Designing a minibinder against an archaeal pyridoxamine 5'-phosphate oxidase domain protein

The target is an archaeal protein containing a pyridoxamine 5'-phosphate oxidase N-terminal domain: MEVEMSEEIKQMLDENIVYLATSTTEGKPNVVPVGLAHAISDEEVLIVDVLFKKTRRNLEENPQVAISFTDVKRLESYQLKGKAKIFKNGEIFEKAFDIMRKKAEKRKESLGEIENPEISERARRISEMHKRLRPKAAVLITIEEIYSHIPKGVERR

The starting binder has 81 residues: GEFEISEADKELVAEAMQLFGGIQLLDIKKKGKKLTVKFQDSDGTKYKAKLKTKKENIEDIFVEFMEALENDDIDVEEFDN

The binder's first helix lays Leu12 and Phe20 against a largely helical stretch of the target, where nonpolar Ile126, Met129 and Leu133 lie among arginines. Binder Asp9, Glu15, Glu59 and Asp60 form salt bridges with those arginines. The binder's second helix extends to target Lys136, and its loops reach target Asn30 and the segment around Phe52 and Lys54.

All structures and binding effects described here are computed, not measured, and may be mistaken. Each variant is made from the best design so far, called the parent sequence, and compared with it.

The variant combining Ile23Met, Asp41Glu, Glu67Asp and Val76Trp is predicted to bind about as strongly as the starting design. In the binder's loops, Met23 keeps the contact with target Phe52 and Trp76 reaches target Lys53. Glu41, on the second strand, also meets Phe52, while the shorter Asp67 in the second helix loses a hydrogen bond to the backbone of target Arg134. Gains and losses may cancel, and the mutations are not kept.

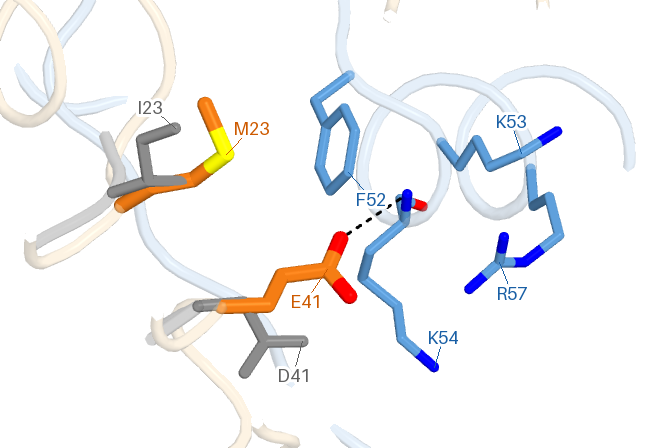
Asp41Glu and Ile23Met near target Phe52, Lys53 and Lys54, with old side chains in gray, new ones in orange and target residues in blue. The close-ups each come from a single predicted structure, whose polar contacts are dashed; the text follows the consensus of the predictions, so the two can differ.

With Ala16Val, Asp41Arg, Glu59Gln and Glu67Pro included, the binder is expected to fall far short of the parent sequence. It cannot be placed reliably on the target, so only the old contacts offer clues. Gln59 lacks the charge that paired with target Arg125, Arg41 brings positive charge near target Lys54, and Val16 adds bulk near target Met129. Proline may also distort the second helix. Any of these could contribute, and all are discarded.

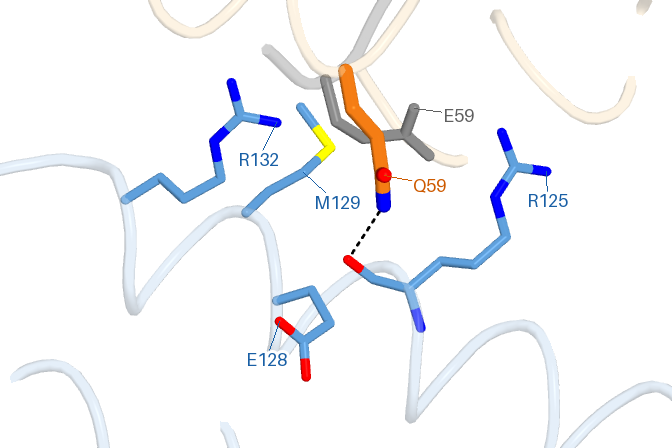
Glu59Gln beside target Arg125, Glu128, Met129 and Arg132.

The model suggests that Phe20Val with Glu70Ile leaves affinity for the target higher than before. In the first helix, Phe20 touched target Ile126, His130 and Leu133, whereas the smaller valine lies against Val50 and His130. In the second helix, Ile70 gives up the glutamate's hydrogen bonds but stays against target Lys136 and also reaches Val50. Binder Ala16 and Leu19 now engage the target helix, suggesting that a closer nonpolar fit outweighs the salt bridges lost elsewhere. Neither mutation can be credited alone, and both enter the parent sequence.

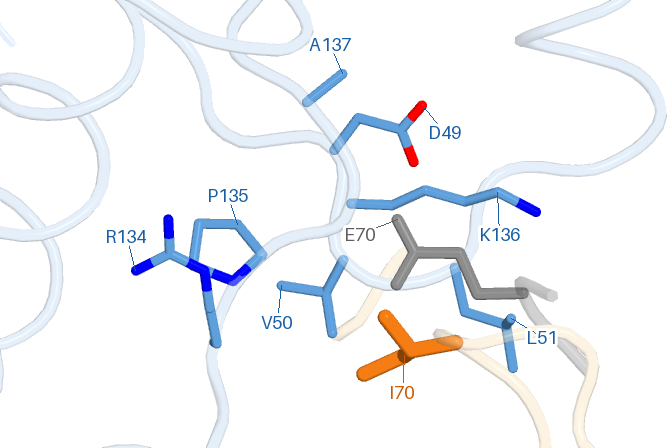
Glu70Ile among target Val50, Leu51, Pro135 and Lys136.

The modelled interaction of the Met66Val variant keeps roughly the strength of the parent sequence. Valine at this second-helix position touches target Leu51 and Leu133 just as methionine does, so a smaller nonpolar side chain seems sufficient. It brings no clear advantage, and Met66 stays.

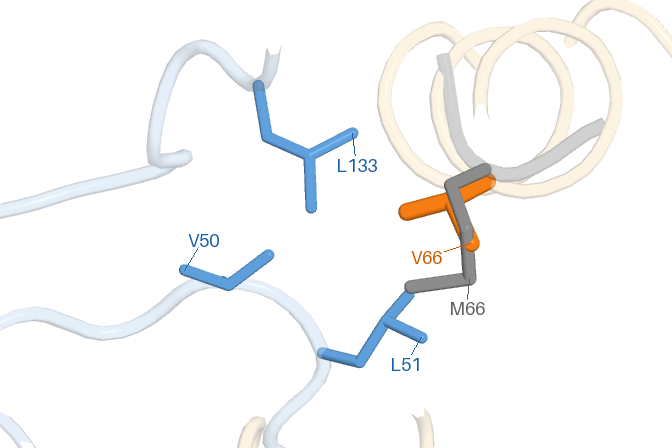
Met66Val next to target Val50, Leu51 and Leu133.

The variant carrying Ala16Glu, Tyr47Phe, Asp60Thr and Glu67Phe is predicted to bind far less strongly, and it yields no dependable structure of the complex. In the parent sequence, Ala16 sits against target Ile126 with its backbone hydrogen-bonded to His130, a setting that may leave little room for a charged glutamate. Thr60 removes a salt bridge to target Arg132. Binder Tyr47 had rested on target Lys53, while Glu67 only grazed the surface. The causes cannot be separated, and the set is dropped.

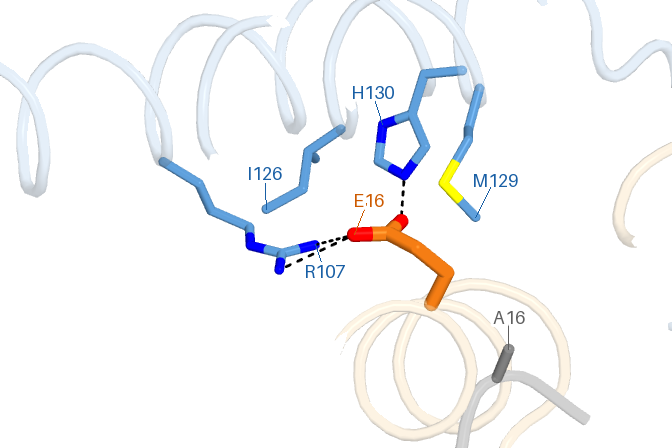
Ala16Glu with target Arg107, Ile126, Met129 and His130.

With Gly22Phe included, the binder is expected to outbind the parent sequence by a wide margin. The loop glycine, having no side chain, only brushed target Pro33. The phenyl ring lies against target Ile17, Pro33 and Val34, and binder Asp43 gains hydrogen bonds to target Asn30 and the Lys54 backbone. Because the mutation is made alone, the gain belongs to it, most likely through burial of a nonpolar patch that was largely unused. Phe22 is carried forward.

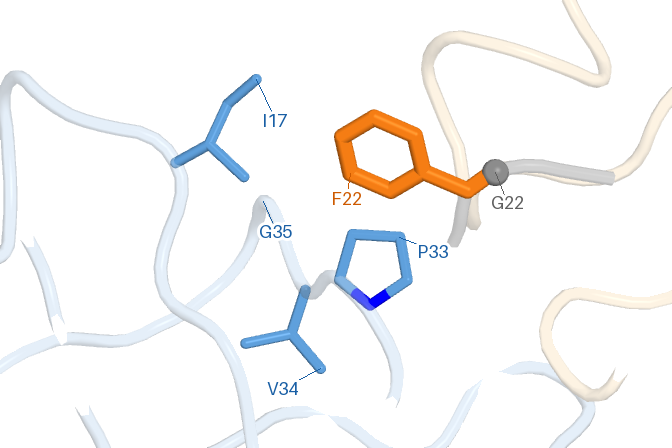
Gly22Phe near target Ile17, Pro33, Val34 and Gly35, with the old binder superimposed on the new pose.

The model suggests that Lys52Ile leaves affinity about where it was. Neither residue at this position on the binder's third strand makes lasting contact with the target, which probably explains the indifference. The parent sequence is unchanged.

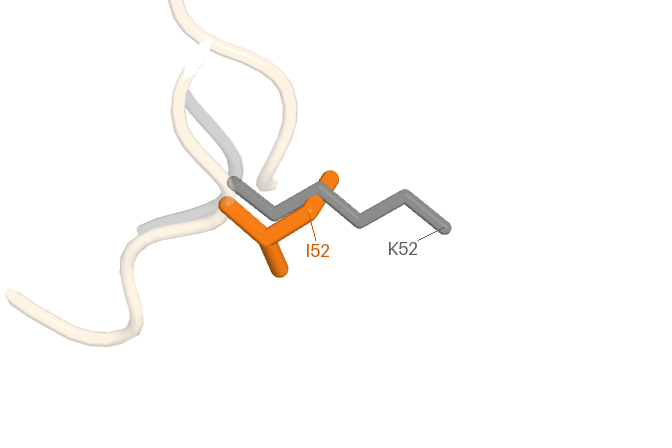
Lys52Ile on the binder, with no target residue close enough to draw.

The computed interaction of the variant with Val20Asn and Glu59Val loses a great deal of strength against the parent sequence. Asn20 still touches target Val50 but no longer His130. Val59 keeps contact with target Met129 but cannot form the salt bridge to Arg125. Burying a polar amide and removing a charge pair are both plausible costs, and neither mutation is kept.

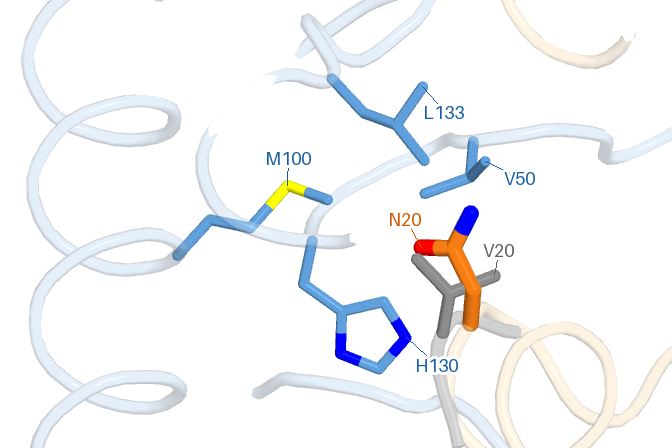
Val20Asn among target Val50, Met100, His130 and Leu133.

The variant with Val63Ser and Ile70Val is predicted to bind less strongly. Ser63 remains against target Met129 but exchanges Arg132 for Lys131, and the salt bridge from binder Asp60 to Arg132 disappears. Val70, a carbon shorter than isoleucine, loses both the contact with target Val50 and a backbone hydrogen bond to Lys136. Together they seem to loosen the fit of the second helix, so Val63 and Ile70 remain.

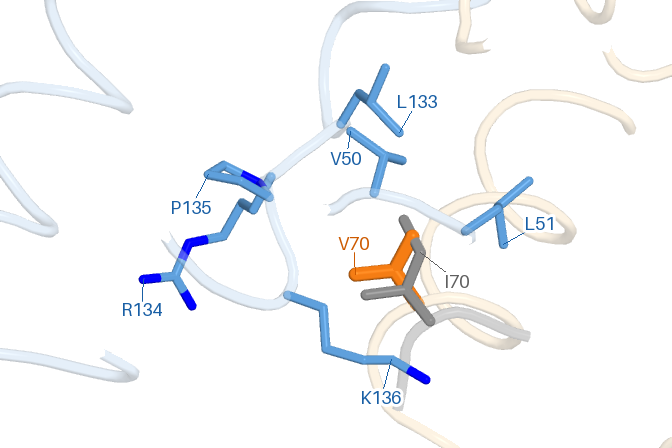
Ile70Val near target Val50, Leu51, Pro135 and Lys136.

A binder that includes Asp80Lys is expected to track the parent sequence closely. The mutation reverses a charge in the binder's C-terminal loop, where neither side chain holds on to the target, so there is apparently little to gain or lose. It is not adopted.

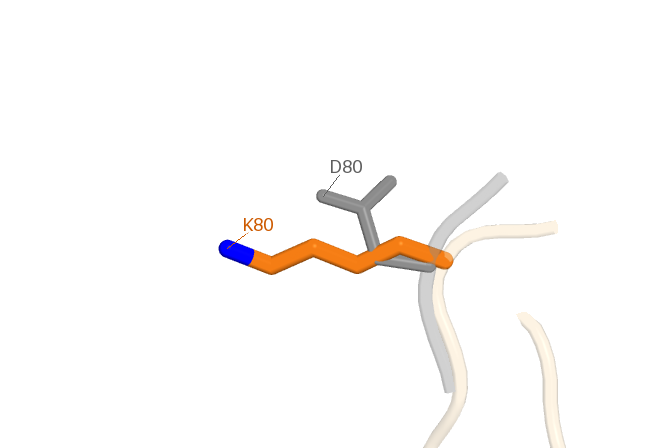
Asp80Lys on the binder, with no target residue within drawing range.

The model suggests that Val20Trp with Phe22Leu leaves affinity lower than before. Tryptophan keeps the valine's contacts and adds target Met100, Leu133 and Arg134. Leu22, however, retains only target Pro33, and binder Asp43 loses its hydrogen bonds. Either the added contacts fail to repay the loss of the phenyl ring, or the bulky tryptophan is itself a burden. Both mutations are set aside.

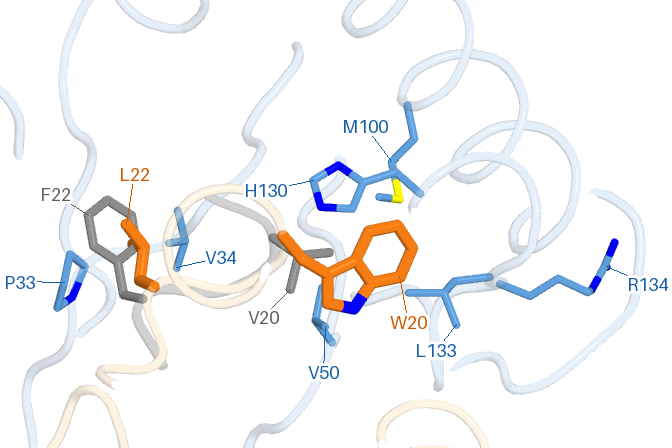
Val20Trp and Phe22Leu with target Pro33, Val34, Val50, Met100, His130 and Leu133.

The predicted interaction of the Leu12Glu variant is far weaker than that of the parent sequence. Leu12, in the first helix, nestles against target Arg125, Ile126 and Met129. Glutamate loses Ile126 and forms a salt bridge with Arg125, while binder Asp9 loses its own bridge to that arginine. The position appears to need a nonpolar side chain despite the positive charge nearby, and leucine stays.

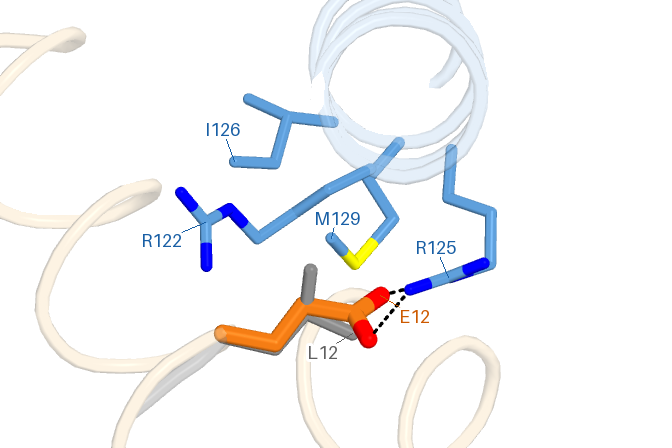
Leu12Glu facing target Arg122, Arg125, Ile126 and Met129.

The variant with Ala16Asn and Phe22Tyr is computed to bind far less strongly. Asn16 keeps target Ile126, adds Met129 and hydrogen-bonds to His130. Tyr22 keeps target Pro33 and Val34 but trades Ile17 for Gly35. These contacts do not readily explain so large a drop, although crowding polar groups against nonpolar surfaces may contribute. The parent sequence is retained.

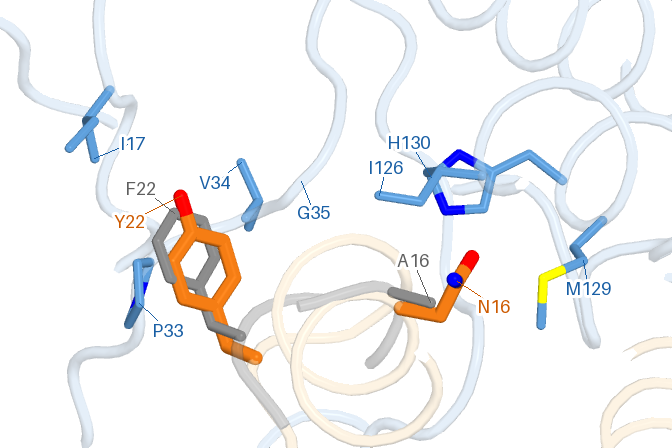
Phe22Tyr and Ala16Asn with target Ile17, Pro33, Val34, Ile126, Met129 and His130.

With Leu19Val, Lys52Ile, Glu56Asp and Glu67Gln included, the binder is expected to outbind the parent sequence. In the first helix, Val19 keeps the leucine's contact with target Arg107 and touches His130 in place of Ile126. Where Glu67 hardly reached the target, Gln67 lies against Arg134 and hydrogen-bonds to its backbone. Binder positions 52 and 56 make no lasting contact, and Lys52Ile alone made little difference, so Val19 and Gln67 are the likelier contributors. All four mutations are carried forward.

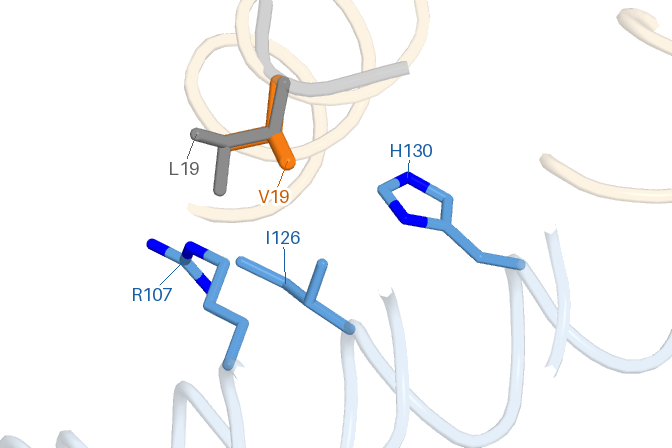
Leu19Val beside target Arg107, Ile126 and His130.

The model suggests that Asp41Asn, Asp43Gln, Met66Glu and Leu69Gly together leave affinity far lower than before. The binder shifts on the target. Asp41 had little contact to lose, but Gln43 gives up the loop's hydrogen bonds to target Asn30 and Lys54. In the second helix, Glu66 puts a charge against target Leu133, while Gly69 nearly loses target Leu51 and may destabilize the helix. No single cause can be assigned, and none of the mutations is kept.

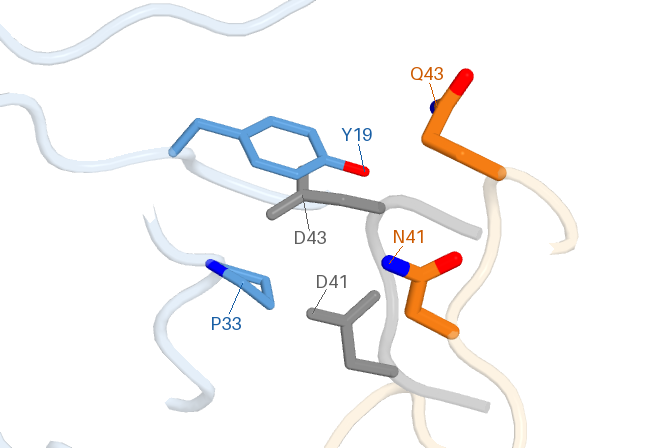
Asp43Gln and Asp41Asn with target Tyr19 and Pro33, the old binder overlaid on the new pose.

The modelled interaction of the variant with Asp9Ser and Phe22Ile loses much strength against the parent sequence. Binder position 9 has no persistent target contact before or after, which points toward position 22 without proving it responsible. The branched isoleucine touches target Val32 and Pro33 but misses Ile17 and Val34, which the flat ring covered. Binder Glu15 and Val19 also lose their hold on target Arg107. The pair is discarded.

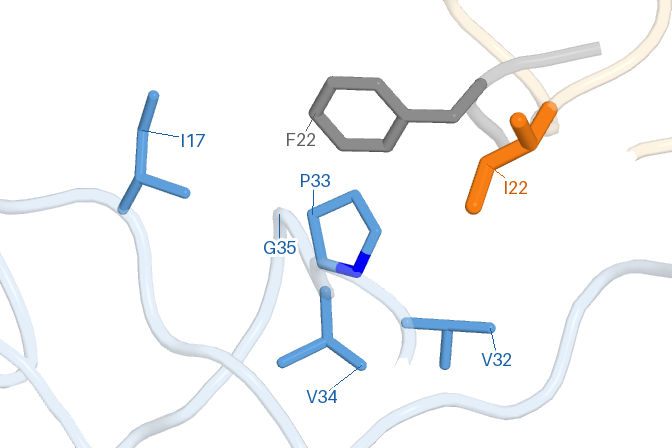
Phe22Ile near target Ile17, Val32, Pro33 and Val34.

The Asp43Ser variant is predicted to bind less strongly. Serine preserves the hydrogen bond to target Asn30 but neither rests against Lys54 nor bonds to its backbone, and contacts along the binder's first helix rearrange. Aspartate seems to suit this loop because it engages Asn30 and Lys54 together, perhaps helped by the lysine's opposite charge. Asp43 is retained.

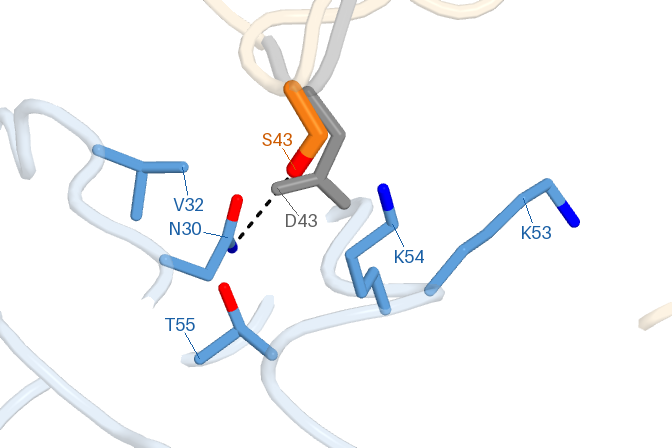
Asp43Ser among target Asn30, Val32, Lys53, Lys54 and Thr55.

The best design overall carries Leu19Val, Phe20Val, Gly22Phe, Lys52Ile, Glu56Asp, Glu67Gln and Glu70Ile. Its interface is modelled with confidence, and it is predicted to bind far more strongly than the starting design. Its sequence is: GEFEISEADKELVAEAMQVVGFIQLLDIKKKGKKLTVKFQDSDGTKYKAKLITKKDNIEDIFVEFMQALINDDIDVEEFDN

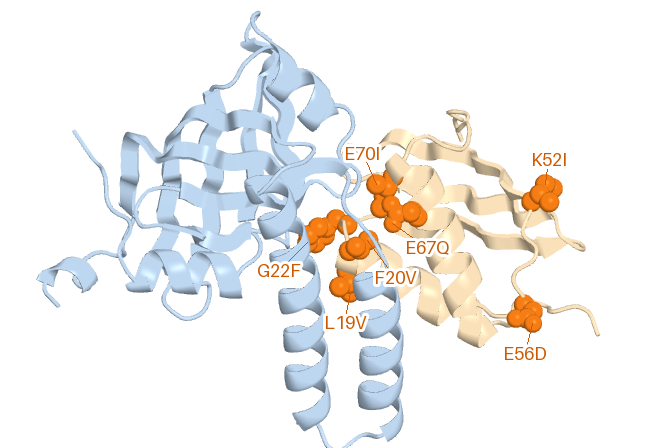
The whole final complex, with the target in pale blue, the binder in pale orange and the side chains that differ from the start as orange spheres.

For this target, the predictions favor closely fitted nonpolar side chains bordered by acidic ones. The clearest evidence comes from single mutations: phenylalanine at binder position 22 to cover target Ile17, Pro33 and Val34, leucine at 12 against target Ile126 and Met129, and aspartate at 43 to link target Asn30 and Lys54. Position 66 accepts methionine or valine against target Leu133. Combined mutations give more tentative support to alanine at 16 and valines at 19 and 20 around target His130, nonpolar Val63, Leu69 and Ile70 along the binder's second helix, and glutamine at 67 for the backbone of target Arg134. They likewise favor keeping binder Glu59 and Asp60 opposite target Arg125 and Arg132.

The predictions argue against a charge at position 12, even one that forms a salt bridge. Although never tested alone, larger residues at 16, asparagine or tryptophan at 20, and leucine, isoleucine or tyrosine in place of Phe22 appear only in variants predicted to bind more weakly. Little is expected from changing positions such as 52 and 80, which do not engage the target.